# Reshaping a minibinder against ribosome-binding factor A

The target, ribosome-binding factor A from Spirochaetota: MPELRLKKVETLLQQEISIMINTNKVKDPRVSTLISVFRAEVSKDLNYAKIYVSGMVEEEQIEKSVHALNHAAGFIQAMLRKRLRIKKIPRLSFFQDRSIEEGFIINKKIEGLIS

The starting binder, 94 residues long: MEEIAEIMREIIELMEELKDDDDAADELIETLEKLLKALRKNGSYKIAALAYEKLDQMFNYYERKGALPEEIRREREDFMEELKRLREERRRRQ

In silico complex, binder last:
């Protein structure tokens, strides 16, 4: 049961933070609206969450967005508290998601072996 | 990437307008087709994968909020399947 509740919180954070970015609720020009949350990892005690983002922007812009999102982490947490009816909103840390690039590199290696 | 990113920005705006603008659904369908055309022409695996994940998240969100018109629901499955097929094709080439 705790693992199912944790997954629900992760899904809600993923969805709500992405929408906040898409609708310009994080009012920092370094945060591109093309950035989305691709993964959220919430600690078992709900004290901390790691938020992984990526988007259709250049690497430099992703880095700027991540820096700005971390600077705004407290504001985003407060906004989530207003938007979500859950008792505890974890403290947020933002990271670049590299899972898409990692998948591409792995597939390229497999294709090379077959050729 | 700049053309495809601009089309994606239009899609984001249109999806936000679905509740309040009677014409937004028709415009969204046209813009989704425009995205597929641009991806077929110039989309790498990375760009197709980013587009798929973004749109899957947005469709799921607006569906959960009850904000997807019926005509969008009918088009969504075919569109997402075509986008998935394009992503997989590009994965094998790039």

At the outset, the binder's third helix lay across target Phe38, Met56 and Ile100 and reached toward the target helix bearing Gln15, Ile19 and Asn22. Its first helix met target Leu34 and Thr23, and its tail rested by target Phe104.

Every structure and binding effect here was calculated, and none was measured. In each round, a script made swaps in the binder, and we compared the result with the best design so far, the reference.

## 1. p.Ala51Arg

Ala51, on the third helix, just grazed target Met56. With arginine there, computed binding went down sharply, and the binder could not be placed reliably. A long, charged side chain probably did not fit this close to the target.

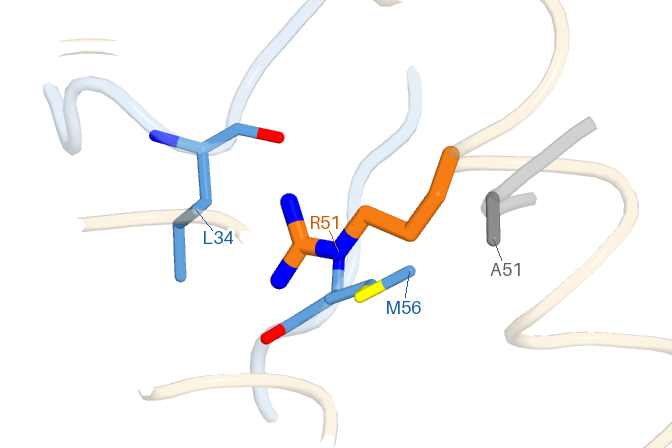
The p.Ala51Arg swap overlaid on the reference pose by target Leu34 and Met56, with the old side chain gray, the new one orange and target residues blue. Each close-up shows one of several predicted models, with close polar atoms joined by dashes; the description keeps to bonds found in a majority of the models.

## 2. p.Gln57Glu

Gln57, further along that helix, hydrogen-bonded to the backbone of target Val37. Predicted binding was unchanged. Glutamate bonded to target Ser18 and Ser36 instead, apparently an even trade, and we kept glutamine.

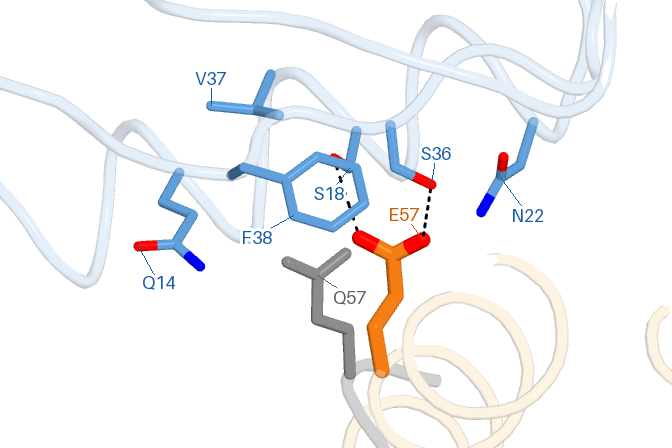
The p.Gln57Glu swap among target Ser18, Ser36 and Val37.

## 3. p.Gln94Glu

The binder's last residue leaned on target Phe104 and made a backbone hydrogen bond with target Lys108. This swap was predicted to be harmless. Both contacts survived, plausibly because neither needed the side-chain amide. The reference stayed.

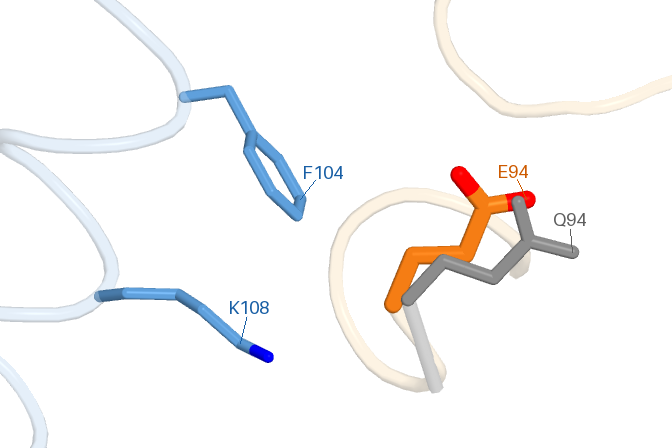
The p.Gln94Glu swap beside target Phe104 and Lys108.

## 4. p.Glu16Arg

Binder Glu16, on the first helix, rested against target Thr23. Reversing its charge was predicted to be very harmful, and left no trustworthy pose. Repulsion from target Lys25 might have contributed, but that was only an inference.

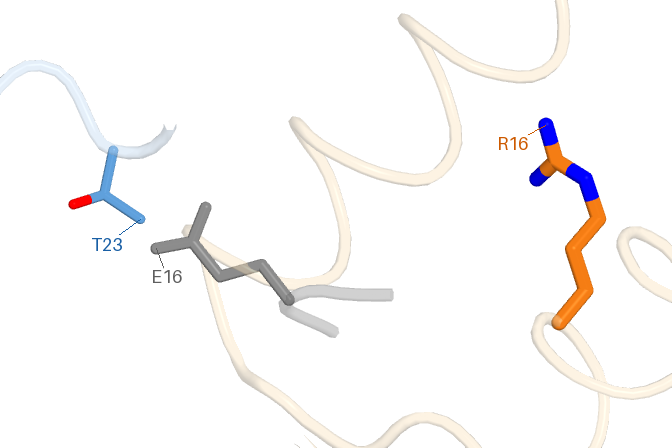
The p.Glu16Arg swap overlaid on the reference pose near target Thr23.

## 5. p.Met58Asn/p.Arg64Gln/p.Gln94Val

Met58 brushed target Asn22, Arg64 bonded to target Gln15 and formed a salt bridge with target Glu16, and Gln94 lay on target Phe104. Computed binding held level, so nothing was carried forward. Asn58 gained a hydrogen bond to Asn22, Gln64 kept only the Gln15 bond, and Val94 lost steady contact. Gains and losses may have cancelled.

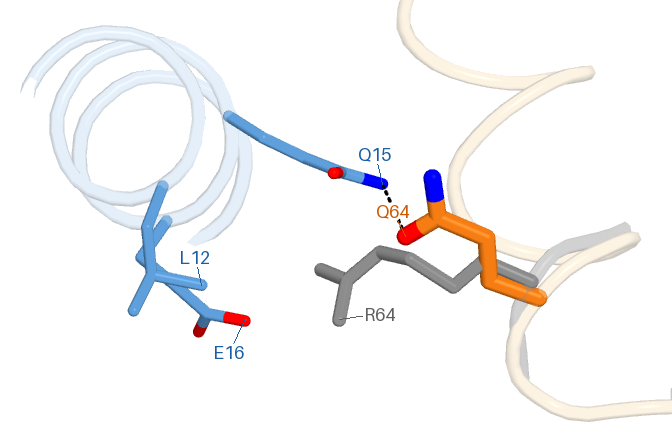
The p.Arg64Gln swap with target Leu12, Gln15 and Glu16.

## 6. p.Gln94Tyr

Again the starting point was the terminal glutamine, against target Phe104 and Lys108. Predicted binding was unchanged, as was the reference. Tyrosine merely skimmed Lys108, suggesting that the tip of the chain contributed little.

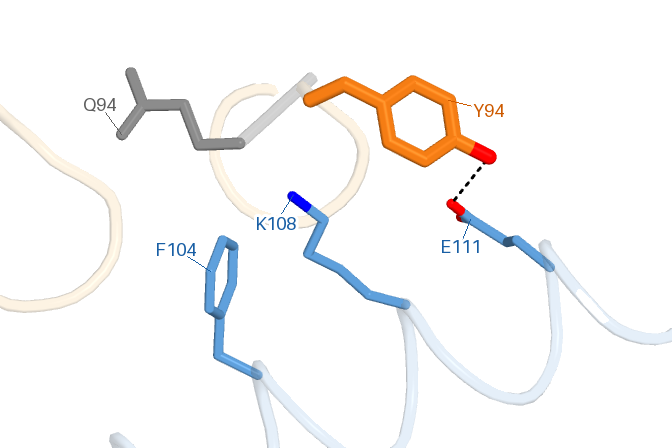
The p.Gln94Tyr swap near target Phe104, Lys108 and Glu111.

## 7. p.Leu50Ile

Leu50 sat on a largely nonpolar patch of target Phe38, Gly55, Met56 and Ile100. The isomer was neither superior nor inferior by the score, and we kept leucine. Isoleucine no longer reached Ile100, and binder Lys54 lost its bonds to the backbone of target Thr33 and Ile35. Covering the rest of the patch seemed sufficient.

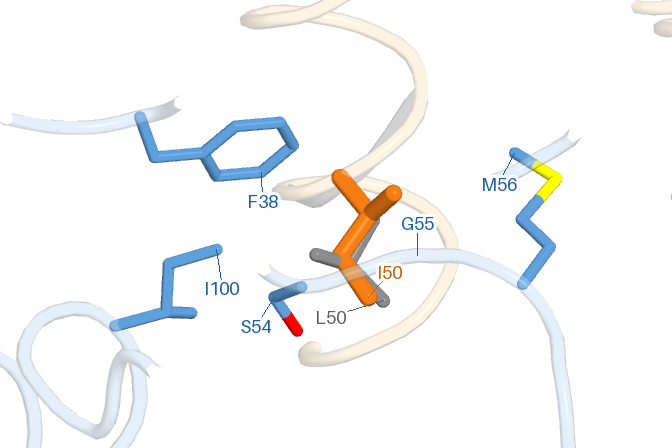
The p.Leu50Ile swap over target Phe38, Gly55, Met56 and Ile100.

## 8. p.Lys46Arg/p.Leu50His/p.Arg91Asn

Lys46 formed a salt bridge with target Glu101, Leu50 covered the nonpolar patch, and Arg91 lay against target Asn107. Together the swaps were predicted to be harmless, but were not adopted. Arg46 kept the bridge and bonded to the backbone of target Gly55 and Val57, His50 still covered the patch, and Asn91 made only glancing contact. Preserving the bridge and the packing probably kept things even.

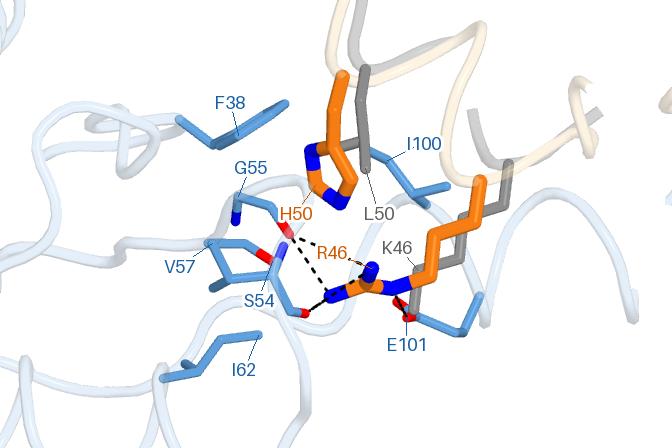
The p.Leu50His/p.Lys46Arg swaps with target Phe38, Gly55, Val57, Ile100 and Glu101.

## 9. p.Glu16Leu/p.Ala51Ser

Binder Glu16 touched target Thr23, and Ala51 lay at the edge of target Met56. Predicted binding was greatly reduced, with no dependable placement of the binder. Both positions had already proved sensitive, so either the lost acid or the added hydroxyl could have been responsible.

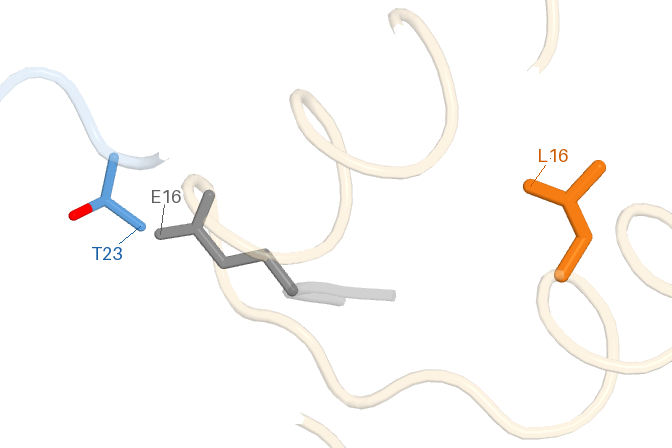
The p.Glu16Leu swap overlaid on the reference pose beside target Thr23.

## 10. p.Glu53Val

Glu53, on the third helix, lay against target Phe38. Computed binding went up, and this became the reference. Valine kept that contact, while binder Lys46 settled against target Ile100. An aromatic face likely suited a small hydrocarbon better than a carboxylate, which is costly to strip of water.

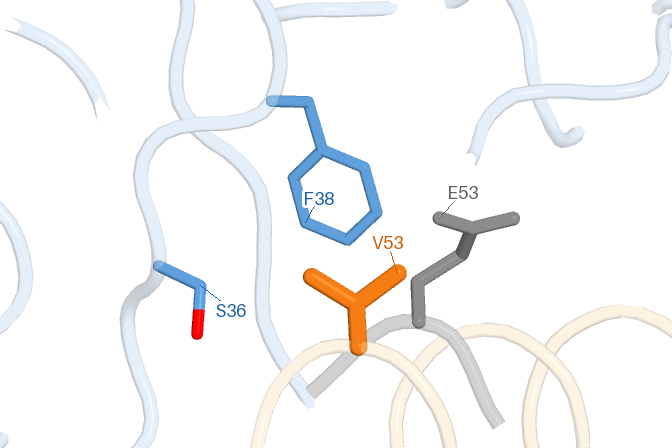
The p.Glu53Val swap next to target Ser36 and Phe38.

## 11. p.Ala51Ile/p.Tyr52His

Ala51 only just reached target Met56, and Tyr52 had no lasting target contact. The variant was inferior by the score. Ile51 pressed against Met56, but binder Met8 and Ile12 lost target Leu34 and Thr33, respectively. Extra bulk at 51 may have pushed the first helix away, though the histidine's share was unknown.

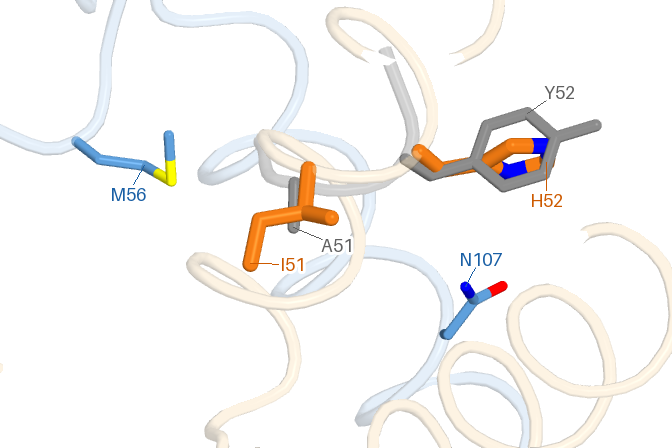
The p.Ala51Ile/p.Tyr52His swaps with target Met56 and Asn107.

## 12. p.Lys54Leu

Lys54 lay against target Asn22 and Leu34, hydrogen-bonding to Asn22, Ser36 and the backbone of Thr33 and Ile35. Predicted binding improved, giving a new reference. Leucine kept the packing without any of those bonds. Binder Ile12 moved from target Thr33 to Asn22, and binder Met58 met target Ile19. Perhaps the bonds had not repaid the cost of burying a charge.

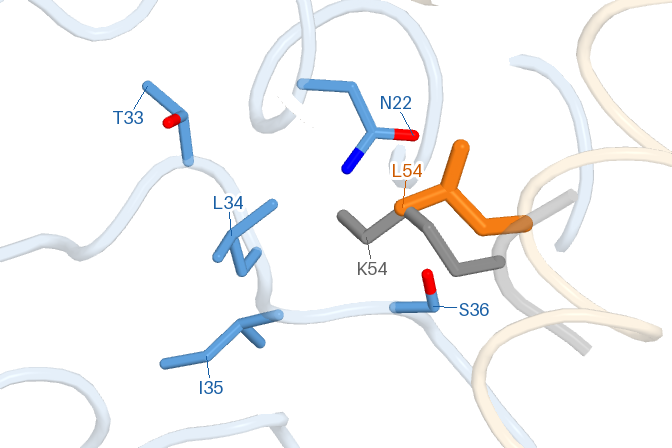
The p.Lys54Leu swap among target Asn22, Thr33, Leu34, Ile35 and Ser36.

## 13. p.Tyr52Leu/p.Leu54Gln/p.Arg90Tyr

Of these, only Leu54 steadily touched the target, at Asn22 and Leu34. The combination was predicted to be helpful, and all of it was carried forward. Gln54 bonded to target Ser36 and the Leu34 backbone and reached Phe38, while Leu52 and Tyr90 stayed off the interface. Binder Lys65 also gained a salt bridge with target Glu16. A neutral amide may have offered hydrogen bonds without a buried charge, but its effect was not isolated.

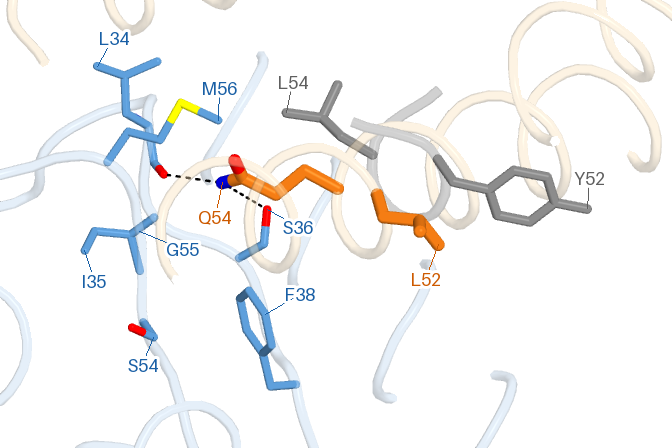
The p.Leu54Gln/p.Tyr52Leu swaps with target Leu34, Ser36 and Phe38.

## 14. p.Met1Lys/p.Gln54Arg/p.Arg92Leu

Met1 rested on target Met56 and Val57, Gln54 bonded to target Leu34 and Ser36, and Arg92 had no steady partner. Computed binding went down steeply. Arg54 kept those bonds and Leu92 stayed clear, but Lys1 let go, and binder Ile4 lost Met56 too. Uncovering Met56 and restoring a charge at 54 were both plausible causes.

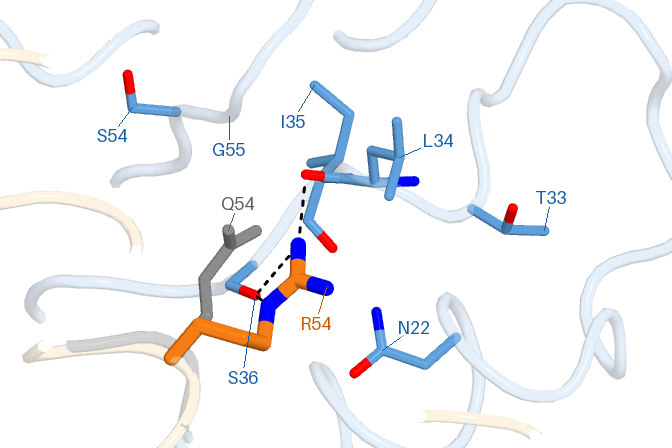
The p.Gln54Arg swap beside target Asn22, Leu34 and Ser36.

## 15. p.Gln57Asn

Gln57 now bonded to target Ser18 and the Val37 backbone. The shorter amide was superior by the score and entered the reference. Asparagine kept both bonds and added one to target Gln14. Binder Met58 and Tyr62 met target Ile19, and binder Asn60 met target Gln15, although Gln54 lost its hydrogen bonds. The shorter reach probably let the helices sit closer.

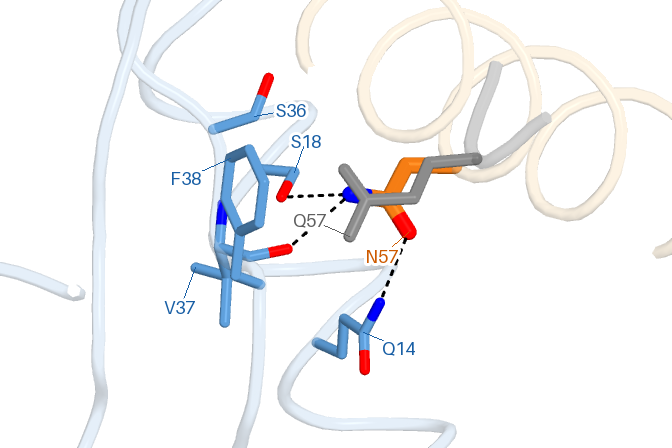
The p.Gln57Asn swap with target Gln14, Ser18 and Val37.

## 16. p.Ile29Met/p.Leu50Ile

Ile29, on the second helix, was away from the interface, while Leu50 covered target Phe38, Ser54, Gly55, Met56 and Ile100. Predicted binding improved, and both swaps were retained. Met29 made no steady contact, Ile50 kept Phe38, Gly55 and Met56, and binder Gln54 regained the target's Leu34 backbone. The contacts did not clearly explain the gain. Ile50 alone had been neutral, so Met29 or the altered surroundings may have mattered.

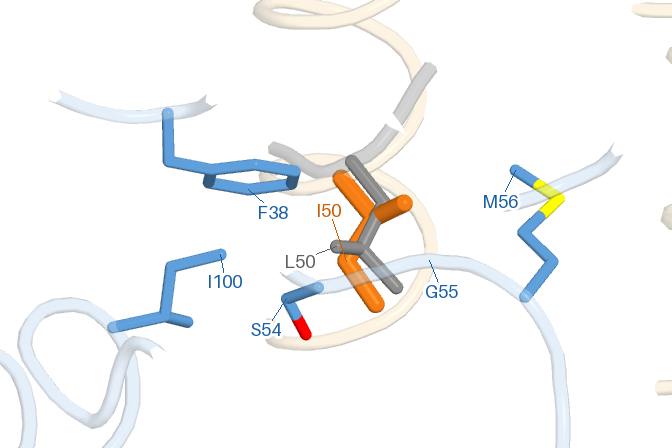
The p.Leu50Ile swap with target Phe38, Ser54, Gly55, Met56 and Ile100.

## 17. p.Ile50Gln/p.Val53Met

Both old residues touched target Phe38, and Ile50 also touched Gly55 and Met56. The pair was predicted to be harmful. The packing persisted, and Gln50 added bonds to target Ser54 and the Gly55 backbone, but binder Ile4 lost Met56 and binder Gln54 lost its bond to target Leu34. Longer side chains at either position may have disturbed the fit.

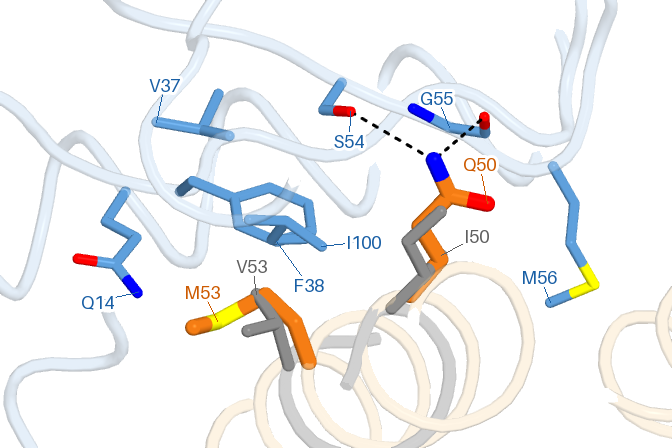
The p.Ile50Gln/p.Val53Met swaps around target Phe38, Ser54, Gly55 and Met56.

## 18. p.Ile50Leu/p.Tyr61Glu

Ile50 sat on the nonpolar patch, and Tyr61 lay along target Gln15, Glu16 and Ile19. Computed binding went down a long way, and the pose shifted. Leu50 regained its former contacts. Glu61 kept Ile19 and formed a salt bridge with target Arg83, but the binder's first helix lost contacts with target Leu34, Asn22 and Thr23. Since leucine had served well earlier, losing the ring was the likelier cause.

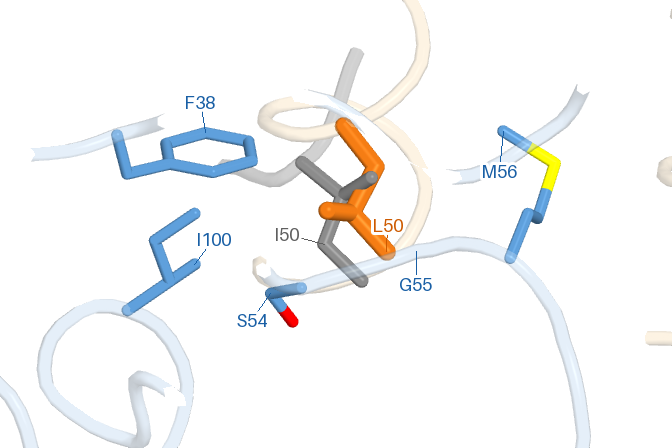
The p.Ile50Leu swap against target Phe38, Ser54, Gly55, Met56 and Ile100.

## What the target asked for

The best design came from round 16: MEEIAEIMREIIELMEELKDDDDAADELMETLEKLLKALRKNGSYKIAAIALVQLDNMFNYYERKGALPEEIRREREDFMEELKRLREEYRRRQ

It carried p.Ile29Met/p.Leu50Ile/p.Tyr52Leu/p.Glu53Val/p.Lys54Gln/p.Gln57Asn/p.Arg90Tyr. Its predicted binding was greatly improved over the start, and its interface was modelled with confidence.

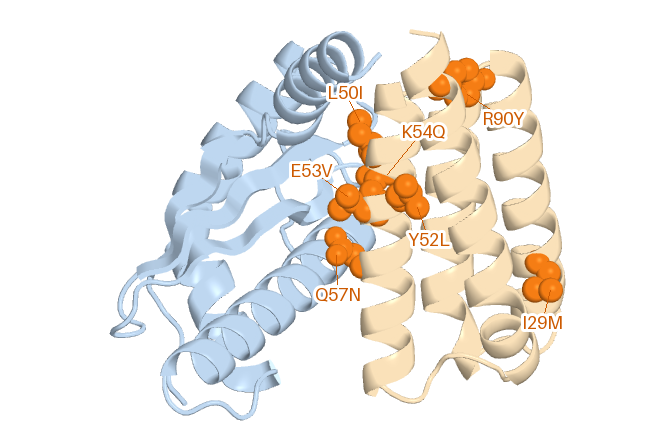
The final complex, with the target pale blue, the binder pale orange and side chains that differ from the start as orange spheres.

The predictions favored an interface carried by the binder's third helix: isoleucine or leucine at 50 and valine at 53 over target Phe38, an uncharged residue at 54, and a short amide at 57 bonding to target Gln14, Ser18 and Val37. On less direct evidence, they favored Tyr61 along target Ile19 and a nonpolar start of the chain over target Met56. Position 94 tolerated every side chain tried.

They disfavored enlarging binder Ala51, replacing binder Glu16 and, probably, placing charge at 53 or 54. Extra hydrogen bonds or salt bridges did not ensure better computed binding, especially when nearby packing was lost.